# Amino acid swaps in a nanobody against 6-carboxy-5,6,7,8-tetrahydropterin synthase

The target is 6-carboxy-5,6,7,8-tetrahydropterin synthase from Lactobacillaceae.

Target sequence: MSNKVLTYRLRTFINATHAVRWQGVQGVAHPHTWELILDIQPMTYPQPMKFEDIETVINDSIAVFSGEFLNTVAPFDDINPTLENFAEVLFDILTTALLKISCQLLDLSVGESPTRFINIALAQD

Starting nanobody, numbered sequentially along the chain: QLQLVESGGGLVQAGGSMRLSCAASRNIFLLRMGWHRQAPGKQRELVAKIFLKFIKYADSVKGRFTISRDNTKNTVYLQMNSLKVEDTAVYYCAAFNFLTGDYYWGQGTQVTVSS

Predicted structure:
């Protein structure tokens, strides 16, 4: 009981195209359905939260990328839109958005395909 | 809405150092913050910008200038070392909210580097 932690796991998607830059030169554009998997710890525990409320916050915070060519959308008009950089930007955007509803993002996985994921997690002690 | 106030400018001797500050009236964490400068008779140019952990410098200032921020104070800094006469300009703080598309500019602060 006292040594258990409740987390919510949510999945969402971003349809977006990107082209990785090589030494500043834009490479081939690739469309992806980017898969996001979030592990979220509510600060309101034991008060339950509705999935829909959390989902709304998530989807609103990332909507700017949906249907876009990432290379033309800030911050990727400047930052190289690699899987790693996209995941790091998404982690910070989602962390900020979820804190507004008293939720901590613990873990984010971002996939450019079913077989290629990167994971960003908070270091915990 | 968002107000930006620069401070720290003034007169400095070539080879010297100076730190500019830009205080924002609201949270800056998800804003792309930057410093631009405009020398007499020249177009405004980017000096440095910061968004989250991502930083970019103009080639003319790399290794001499450092941009940083303090999110708890909603303040962005520009540490300018090894100043040259060519660095003489009005320095402007800028903020870009990529979620809304809004740009914000400060009033500018004069930096004069004497030889």
């Amino acid at each position: 009981m006292s040594n258990k932690v409740l987390t919510y796991r949510l999945r969402t998607f971003i349809n977006a195209t990107h082209a990785v830059r090589w030494q500043g030169v834009q490479g081939v554009a690739h469309p992806h359905t980017w898969e996001l998997i979030l592990d979220i710890q509510p600060m309101t525990y034991p008060q339950p939260m509705k999935f829909e409320d959390i989902e709304t916050v998530i989807n609103d915070s990332i909507a700017v990328f949906s249907g876009e060519f990432l290379n033309t959308v800030a911050p990727f008009d400047d930052i190289n839109p690699t899987l790693e950089n996209f995941a790091e930007v998404l982690f910070d955007i989602l962390t900020t958005a979820l804190l507004k509803i008293s939720c901590q993002l613990l873990d984010l996985s971002v996939g450019e395909s079913p077989t290629r994921f990167i994971n960003i997690a908070l270091a915990q002690d | 809405q968002l107000q930006l106030v620069e401070s720290g400018g003034g007169l400095v001797q070539a080879g010297g150092s100076m730190r500019l500050s830009c205080a924002a009236s609201r949270n800056i964490f998800l804003l792309r913050m930057g410093w631009h400068r405009q020398a007499p008779g020249k177009q405004r140019e980017l000096v440095a910008k910061i968004f989250l952990k991502f930083i970019k410098y103009a080639d003319s200032v790399k290794g001499r200038f450092t941009i940083s921020r303090d999110n708890t104070k909603n303040t962005v800094y520009l540490q300018m070392n090894s100043l040259k006469v060519e660095d003489t300009a009005v320095y402007y703080c800028a903020a870009f909210n990529f979620l809304t598309g809004d740009y914000y500019w400060g009033q500018g602060t004069q930096v004069t580097v004497s030889s």

All structures and binding outcomes described here come from computation, and none has been measured.

1. The starting nanobody, the first parent sequence, receives three swaps: Arg32 to His, Phe51 to Trp and Lys56 to Gln. Arg32 in CDR1 forms a salt bridge with target Asp77, while in CDR2, Phe51 rests on target Pro75 and Lys56 pairs with target Asp78. The mutant ranks lower and is dropped. It has no reliable pose, perhaps because two charge pairs are lost, although the swaps cannot be judged separately.

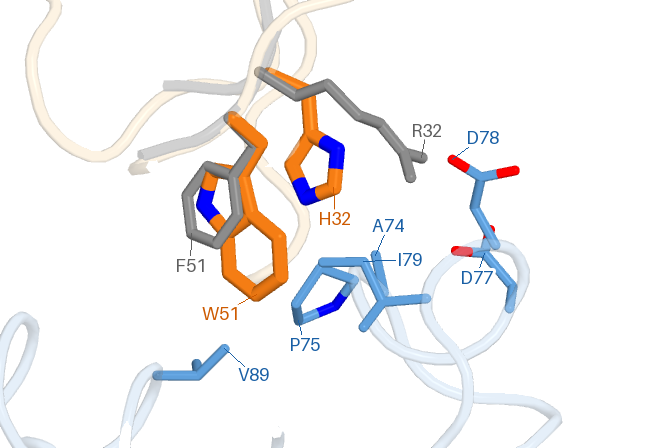
Phe51 to Trp and Arg32 to His, overlaid on the parent's pose, with old side chains gray, new ones orange and target residues, including Pro75, Asp77 and Asp78, blue. Here and below, any dashes link polar atoms that lie close in one sampled model; a bond that most other predictions lack is treated as absent in the text.

2. The swap Phe98 to Thr removes a CDR3 ring that touches target Val64, Ala74, Pro75 and Ile93. The modelled interface deteriorates, and Phe98 stays. The binder's placement becomes uncertain; threonine is probably too small and polar to cover this hydrophobic patch.

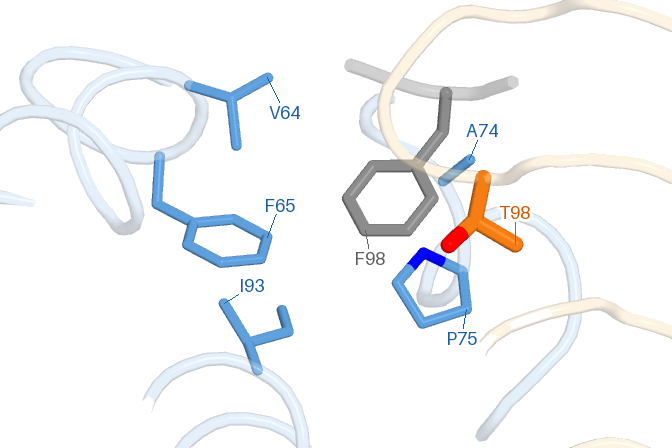
Phe98 to Thr, with target Val64, Phe65, Ala74, Pro75 and Ile93.

3. Changing Lys56 to Tyr replaces a salt-bridge partner of target Asp78. This mutant scores below the parent sequence and is set aside. No dependable contacts emerge to show whether the lost charge or the added ring is responsible.

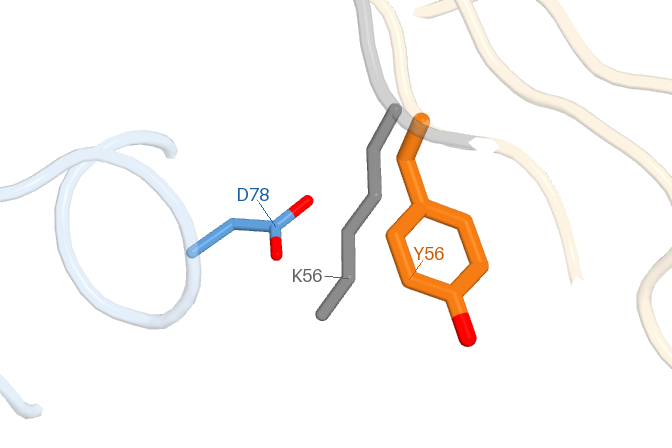
Lys56 to Tyr beside target Asp78.

4. Three swaps fall in CDR3: Leu99 to Phe, Asp102 to Glu and Tyr103 to Ser. Leu99 touches target Val64, while the other two make no consistent contact. The combination is predicted to be damaging and is not kept. Its pose is unresolved, and no single swap can be blamed.

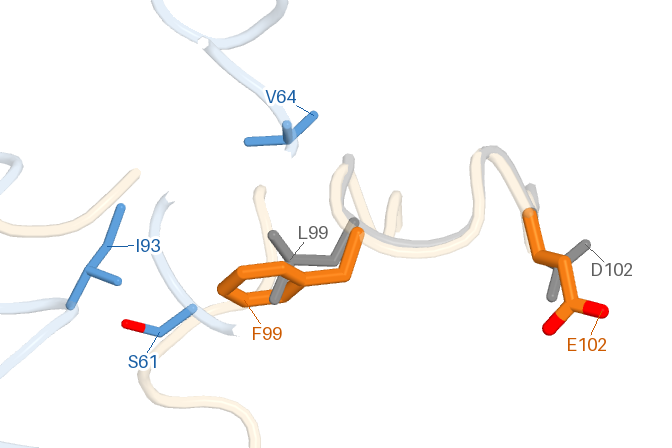
Leu99 to Phe and Asp102 to Glu, with target Ser61, Val64 and Ile93.

5. With Lys56 to Asn, a short, neutral amide replaces the amine paired with target Asp78. The mutant ranks about level with the parent sequence, which is retained. Asn56 has no steady contact, but binder Phe51 gains packing against target Ile79 and Val89. This salt bridge thus seems dispensable, and tyrosine's bulk is the likelier problem in mutant 3.

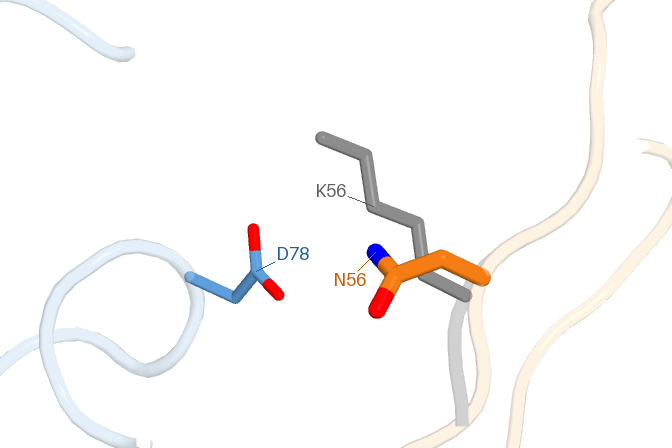
Lys56 to Asn, with target Asp78.

6. The swap Leu52 to Trp enlarges a CDR2 side chain lying against target Val89 and Asp92. It is predicted to destabilize the complex, so leucine remains. The binder cannot be placed reliably, which suggests too little room here for an indole ring.

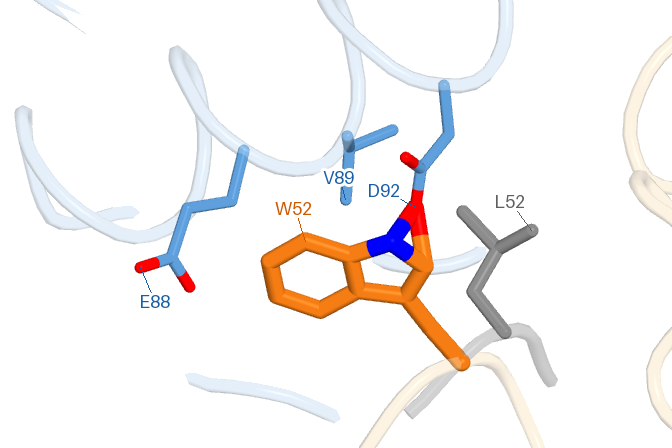
Leu52 to Trp near target Glu88, Val89 and Asp92.

7. This mutant combines Phe29 to Pro, Leu52 to Phe and Phe54 to Tyr. Phe29 in CDR1 touches target Asp92; in CDR2, Leu52 meets target Val89 and Asp92, and Phe54 covers target Ile79, Asn85 and Val89. It ranks lower and is discarded. With no clear pose, a loop distorted by proline, crowding at 52 and a buried hydroxyl at 54 all remain possible causes.

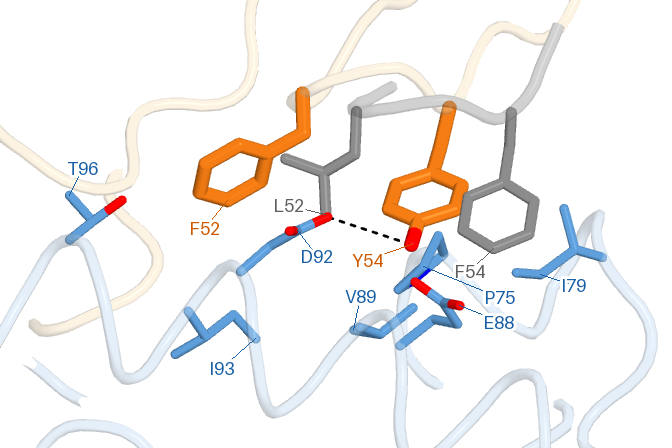
Phe54 to Tyr and Leu52 to Phe, with target residues including Ile79, Val89 and Asp92.

8. The single swap Phe54 to Trp widens the ring that sits on target Ile79, Asn85 and Val89. The mutant scores far above the parent sequence and takes its place. Trp54 keeps the same partners, while binder Leu30 gains target Asp92 and binder Phe51 gains target Ile79 and Val89. The indole probably fills this largely nonpolar site more completely.

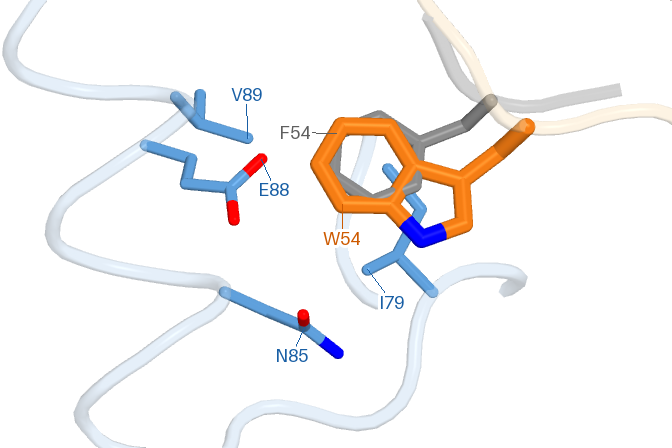
Phe54 to Trp among target Ile79, Asn85, Glu88 and Val89.

9. In CDR1, Leu30 to Trp alters a residue now packed against Asp92, Ile93 and Thr96 on a target helix. The modelled interface deteriorates sharply, and the swap is rejected. No trustworthy pose remains, plausibly because tryptophan is too large to fit against the helix.

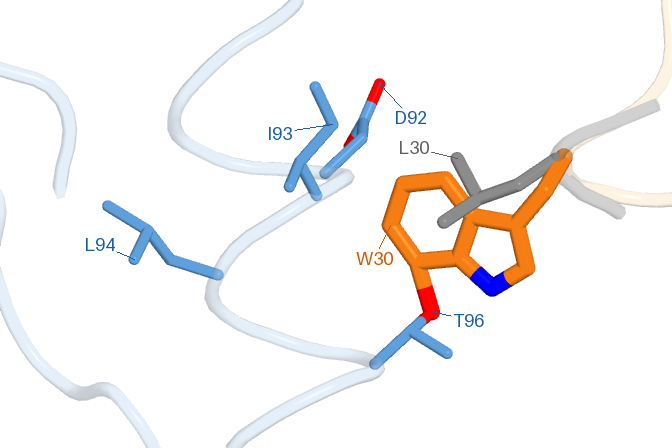
Leu30 to Trp, with target Asp92, Ile93, Leu94 and Thr96.

10. The swap Leu30 to Thr puts a smaller side chain at the same contact with target Asp92, Ile93 and Thr96. This mutant ranks far lower, so Leu30 is kept. The pose is again uncertain. Together, the two swaps suggest that the site needs both leucine's size and its nonpolar character.

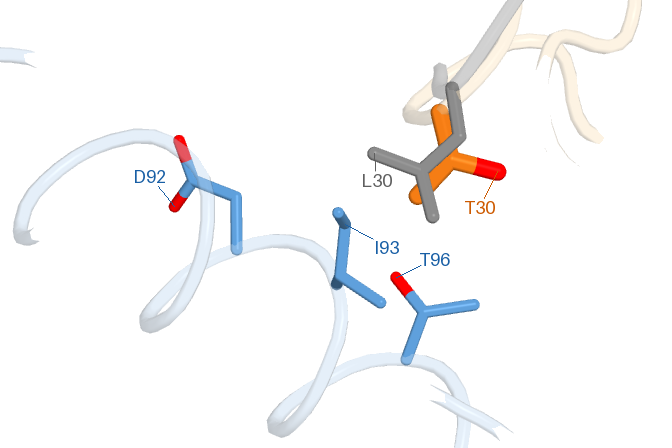
Leu30 to Thr, with target Asp92, Ile93 and Thr96.

11. In CDR2, Lys53 to Arg changes the basic group that forms a salt bridge with target Glu88. The swap is predicted to stabilize the complex and joins Trp54 in the parent sequence. Arg53 keeps the bridge, packs against Glu88 and hydrogen-bonds to target Asn85, while binder Trp54 also reaches Glu88. The broad guanidinium group probably helps by engaging both target residues at once.

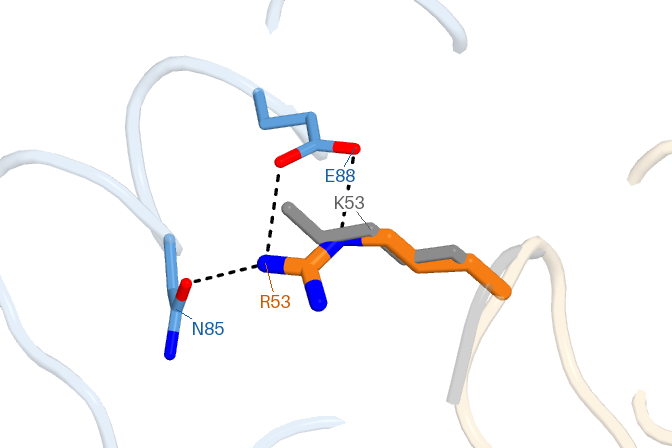
Lys53 to Arg beside target Asn85 and Glu88.

12. Next, Arg53 to Gln places a neutral amide at the position engaging target Asn85 and Glu88. The mutant scores far below the parent sequence, and arginine stays. There is no dependable pose. Glutamine can form hydrogen bonds but not the salt bridge that lysine and arginine share, so charge appears important.

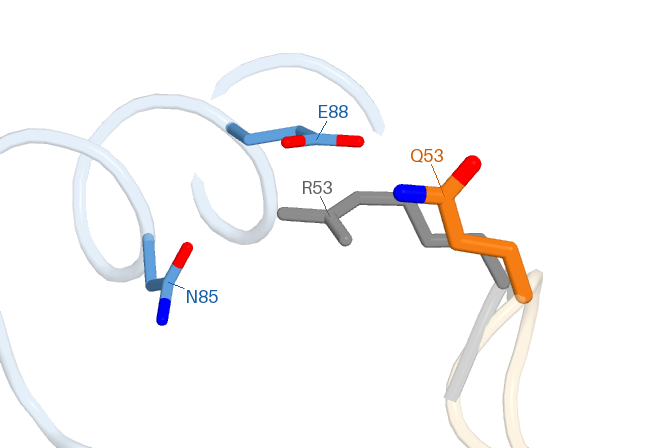
Arg53 to Gln, overlaid on the parent's pose, with target Asn85 and Glu88.

13. The swap Trp54 to Lys replaces the ring covering target Ile79, Asn85, Glu88 and Val89. It is predicted to be severely damaging and is dropped. The binder loses its defined placement. Even with target Glu88 nearby, a slender, charged chain seems unable to stand in for aromatic packing.

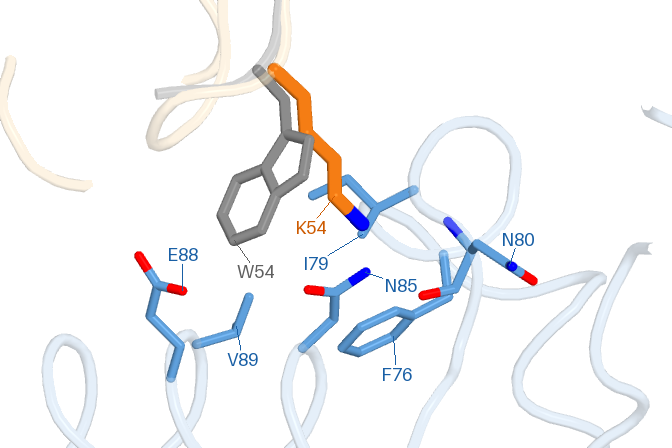
Trp54 to Lys, overlaid on the parent's pose, with target residues including Ile79, Asn85, Glu88 and Val89.

14. With Arg32 to Lys, the change falls on a residue that now bridges both Asp77 and Asp78 of the target. The mutant ranks far lower, leaving Arg32 in place. Its pose is unreliable although the charge is conserved, so arginine's reach and forked tip are probably needed for the two carboxylates.

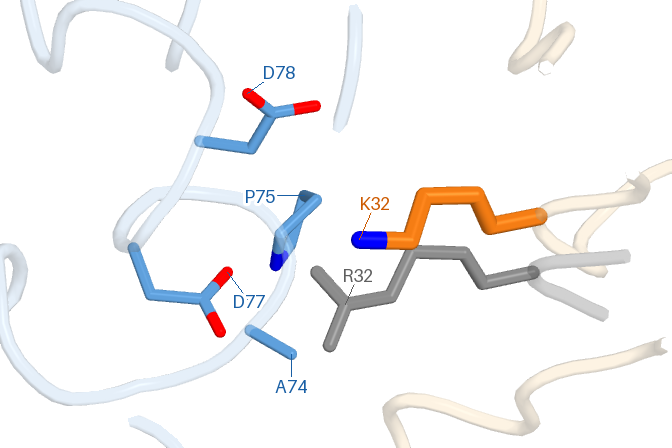
Arg32 to Lys, with target Ala74, Pro75, Asp77 and Asp78.

15. Three swaps are made in CDR3: Phe98 to Met, Leu99 to Phe and Asp102 to Glu. Phe98 currently touches target Ala74, Pro75 and Ile93, Leu99 touches target Val64, and Asp102 has no steady partner. The modelled interface improves, and all three are carried forward. Met98 lies against target Phe65, Ala74 and Pro75, Phe99 takes over target Ile93, and Glu102 remains unengaged. The last two swaps also occur in mutant 4, so context seems to matter. Flexible methionine may make room for the neighboring ring, but no swap's effect is isolated.

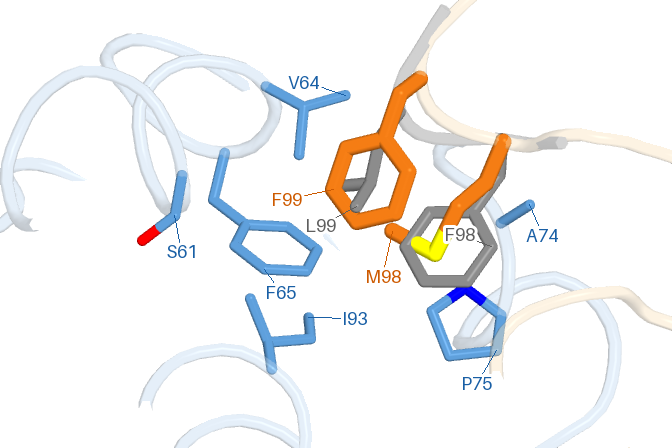
Phe98 to Met and Leu99 to Phe, with target residues including Phe65, Ala74, Pro75 and Ile93.

16. This mutant carries Leu52 to Arg, Trp54 to Met and Met98 to Ile. Leu52 meets target Val89 and Asp92; Trp54 covers target Ile79, Asn85, Glu88 and Val89; and Met98 touches target Phe65, Ala74 and Pro75. The set is predicted to destabilize the complex greatly and is discarded. No clear pose emerges. Losing the indole is a plausible cause, given mutants 8 and 13, though either other swap could contribute.

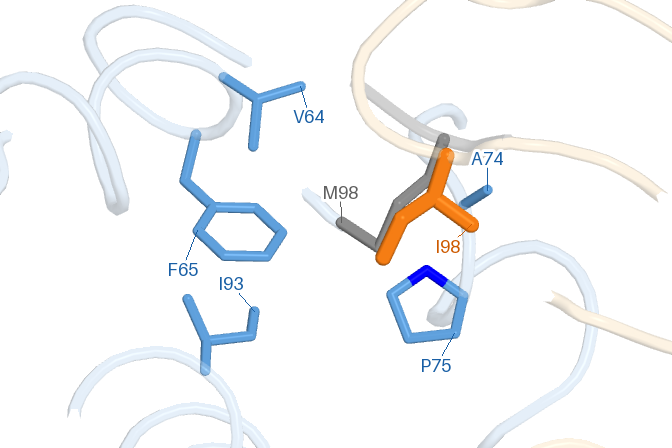
Met98 to Ile, overlaid on the parent's pose, with target residues including Phe65, Ala74 and Pro75.

17. The swaps are Phe29 to Tyr, Arg53 to Lys and Lys56 to Asn. Phe29 rests on target Asp92, Arg53 engages target Asn85 and Glu88, and Lys56 now only grazes target Asp78. The mutant scores below the parent sequence and is not adopted. Tyr29 adds a hydrogen bond to Asp92, Lys53 retains only the salt bridge, and Asn56 still just brushes Asp78. Undoing the gain of mutant 11 may explain the decline, and the value of Tyr29 alone is unknown.

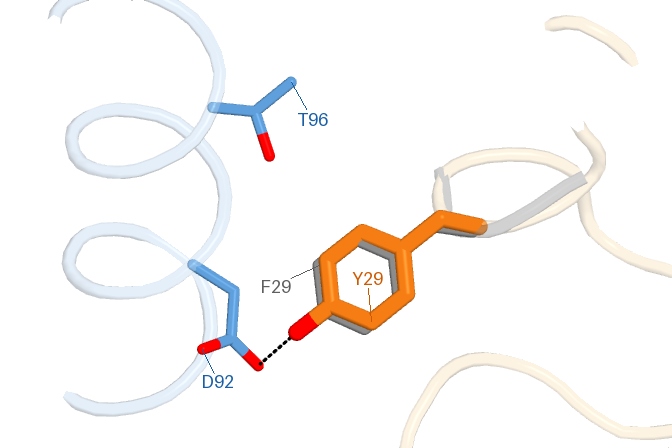
Phe29 to Tyr, with target Asp92 and Thr96.

18. In CDR2, Lys49 to Tyr replaces a residue that both packs against target Asp78 and pairs with its charge. The mutant ranks far lower, so lysine is retained. Its placement is uncertain, probably because a bulky, neutral ring cannot supply the salt bridge.

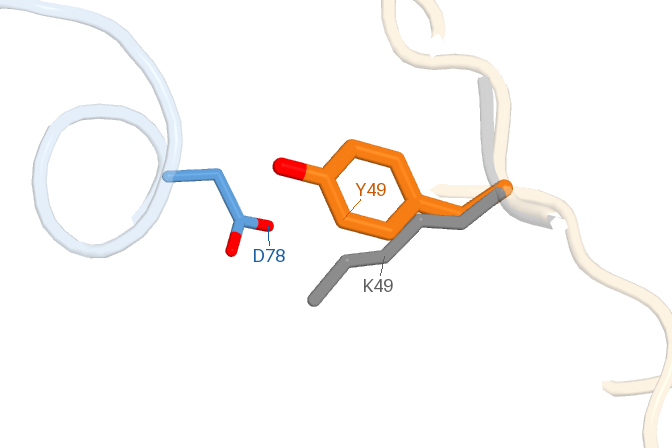
Lys49 to Tyr, overlaid on the parent's pose, with target Asp78.

The best design overall is mutant 15, which carries Lys53 to Arg, Phe54 to Trp, Phe98 to Met, Leu99 to Phe and Asp102 to Glu. It scores far above the starting nanobody, and its interface is predicted with confidence.

Final sequence: QLQLVESGGGLVQAGGSMRLSCAASRNIFLLRMGWHRQAPGKQRELVAKIFLRWIKYADSVKGRFTISRDNTKNTVYLQMNSLKVEDTAVYYCAAFNMFTGEYYWGQGTQVTVSS

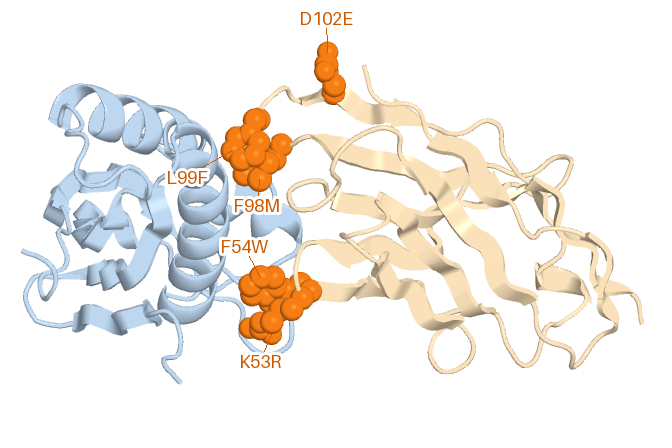
The final complex, with the target pale blue, the binder pale orange and side chains that differ from the start as orange spheres.

Against this target, the predictions favor closely fitted hydrophobic packing flanked by positive charges. The clearest preference is for tryptophan at binder position 54, over target Ile79, Asn85, Glu88 and Val89. Leucines suit positions 30 and 52, along the target helix from Val89 to Thr96. In CDR3, Met98 and Phe99 cover the nonpolar patch around target Phe65, Pro75 and Ile93, although they are supported only as a set with Glu102. Binder Phe29, Phe51 and Phe96 complete the packing, but none is tested alone.

For the acidic target residues, the predictions favor binder Arg32 against Asp77 and Asp78, binder Lys49 against Asp78, and binder Arg53 against Glu88. Lysine serves less well than arginine at 32 and 53, whereas position 56 tolerates a neutral asparagine. The predictions argue against tryptophan at 30 or 52, tyrosine at 49 or 56, small polar threonine at 30 or 98, neutral glutamine at 53, and lysine in place of the ring at 54.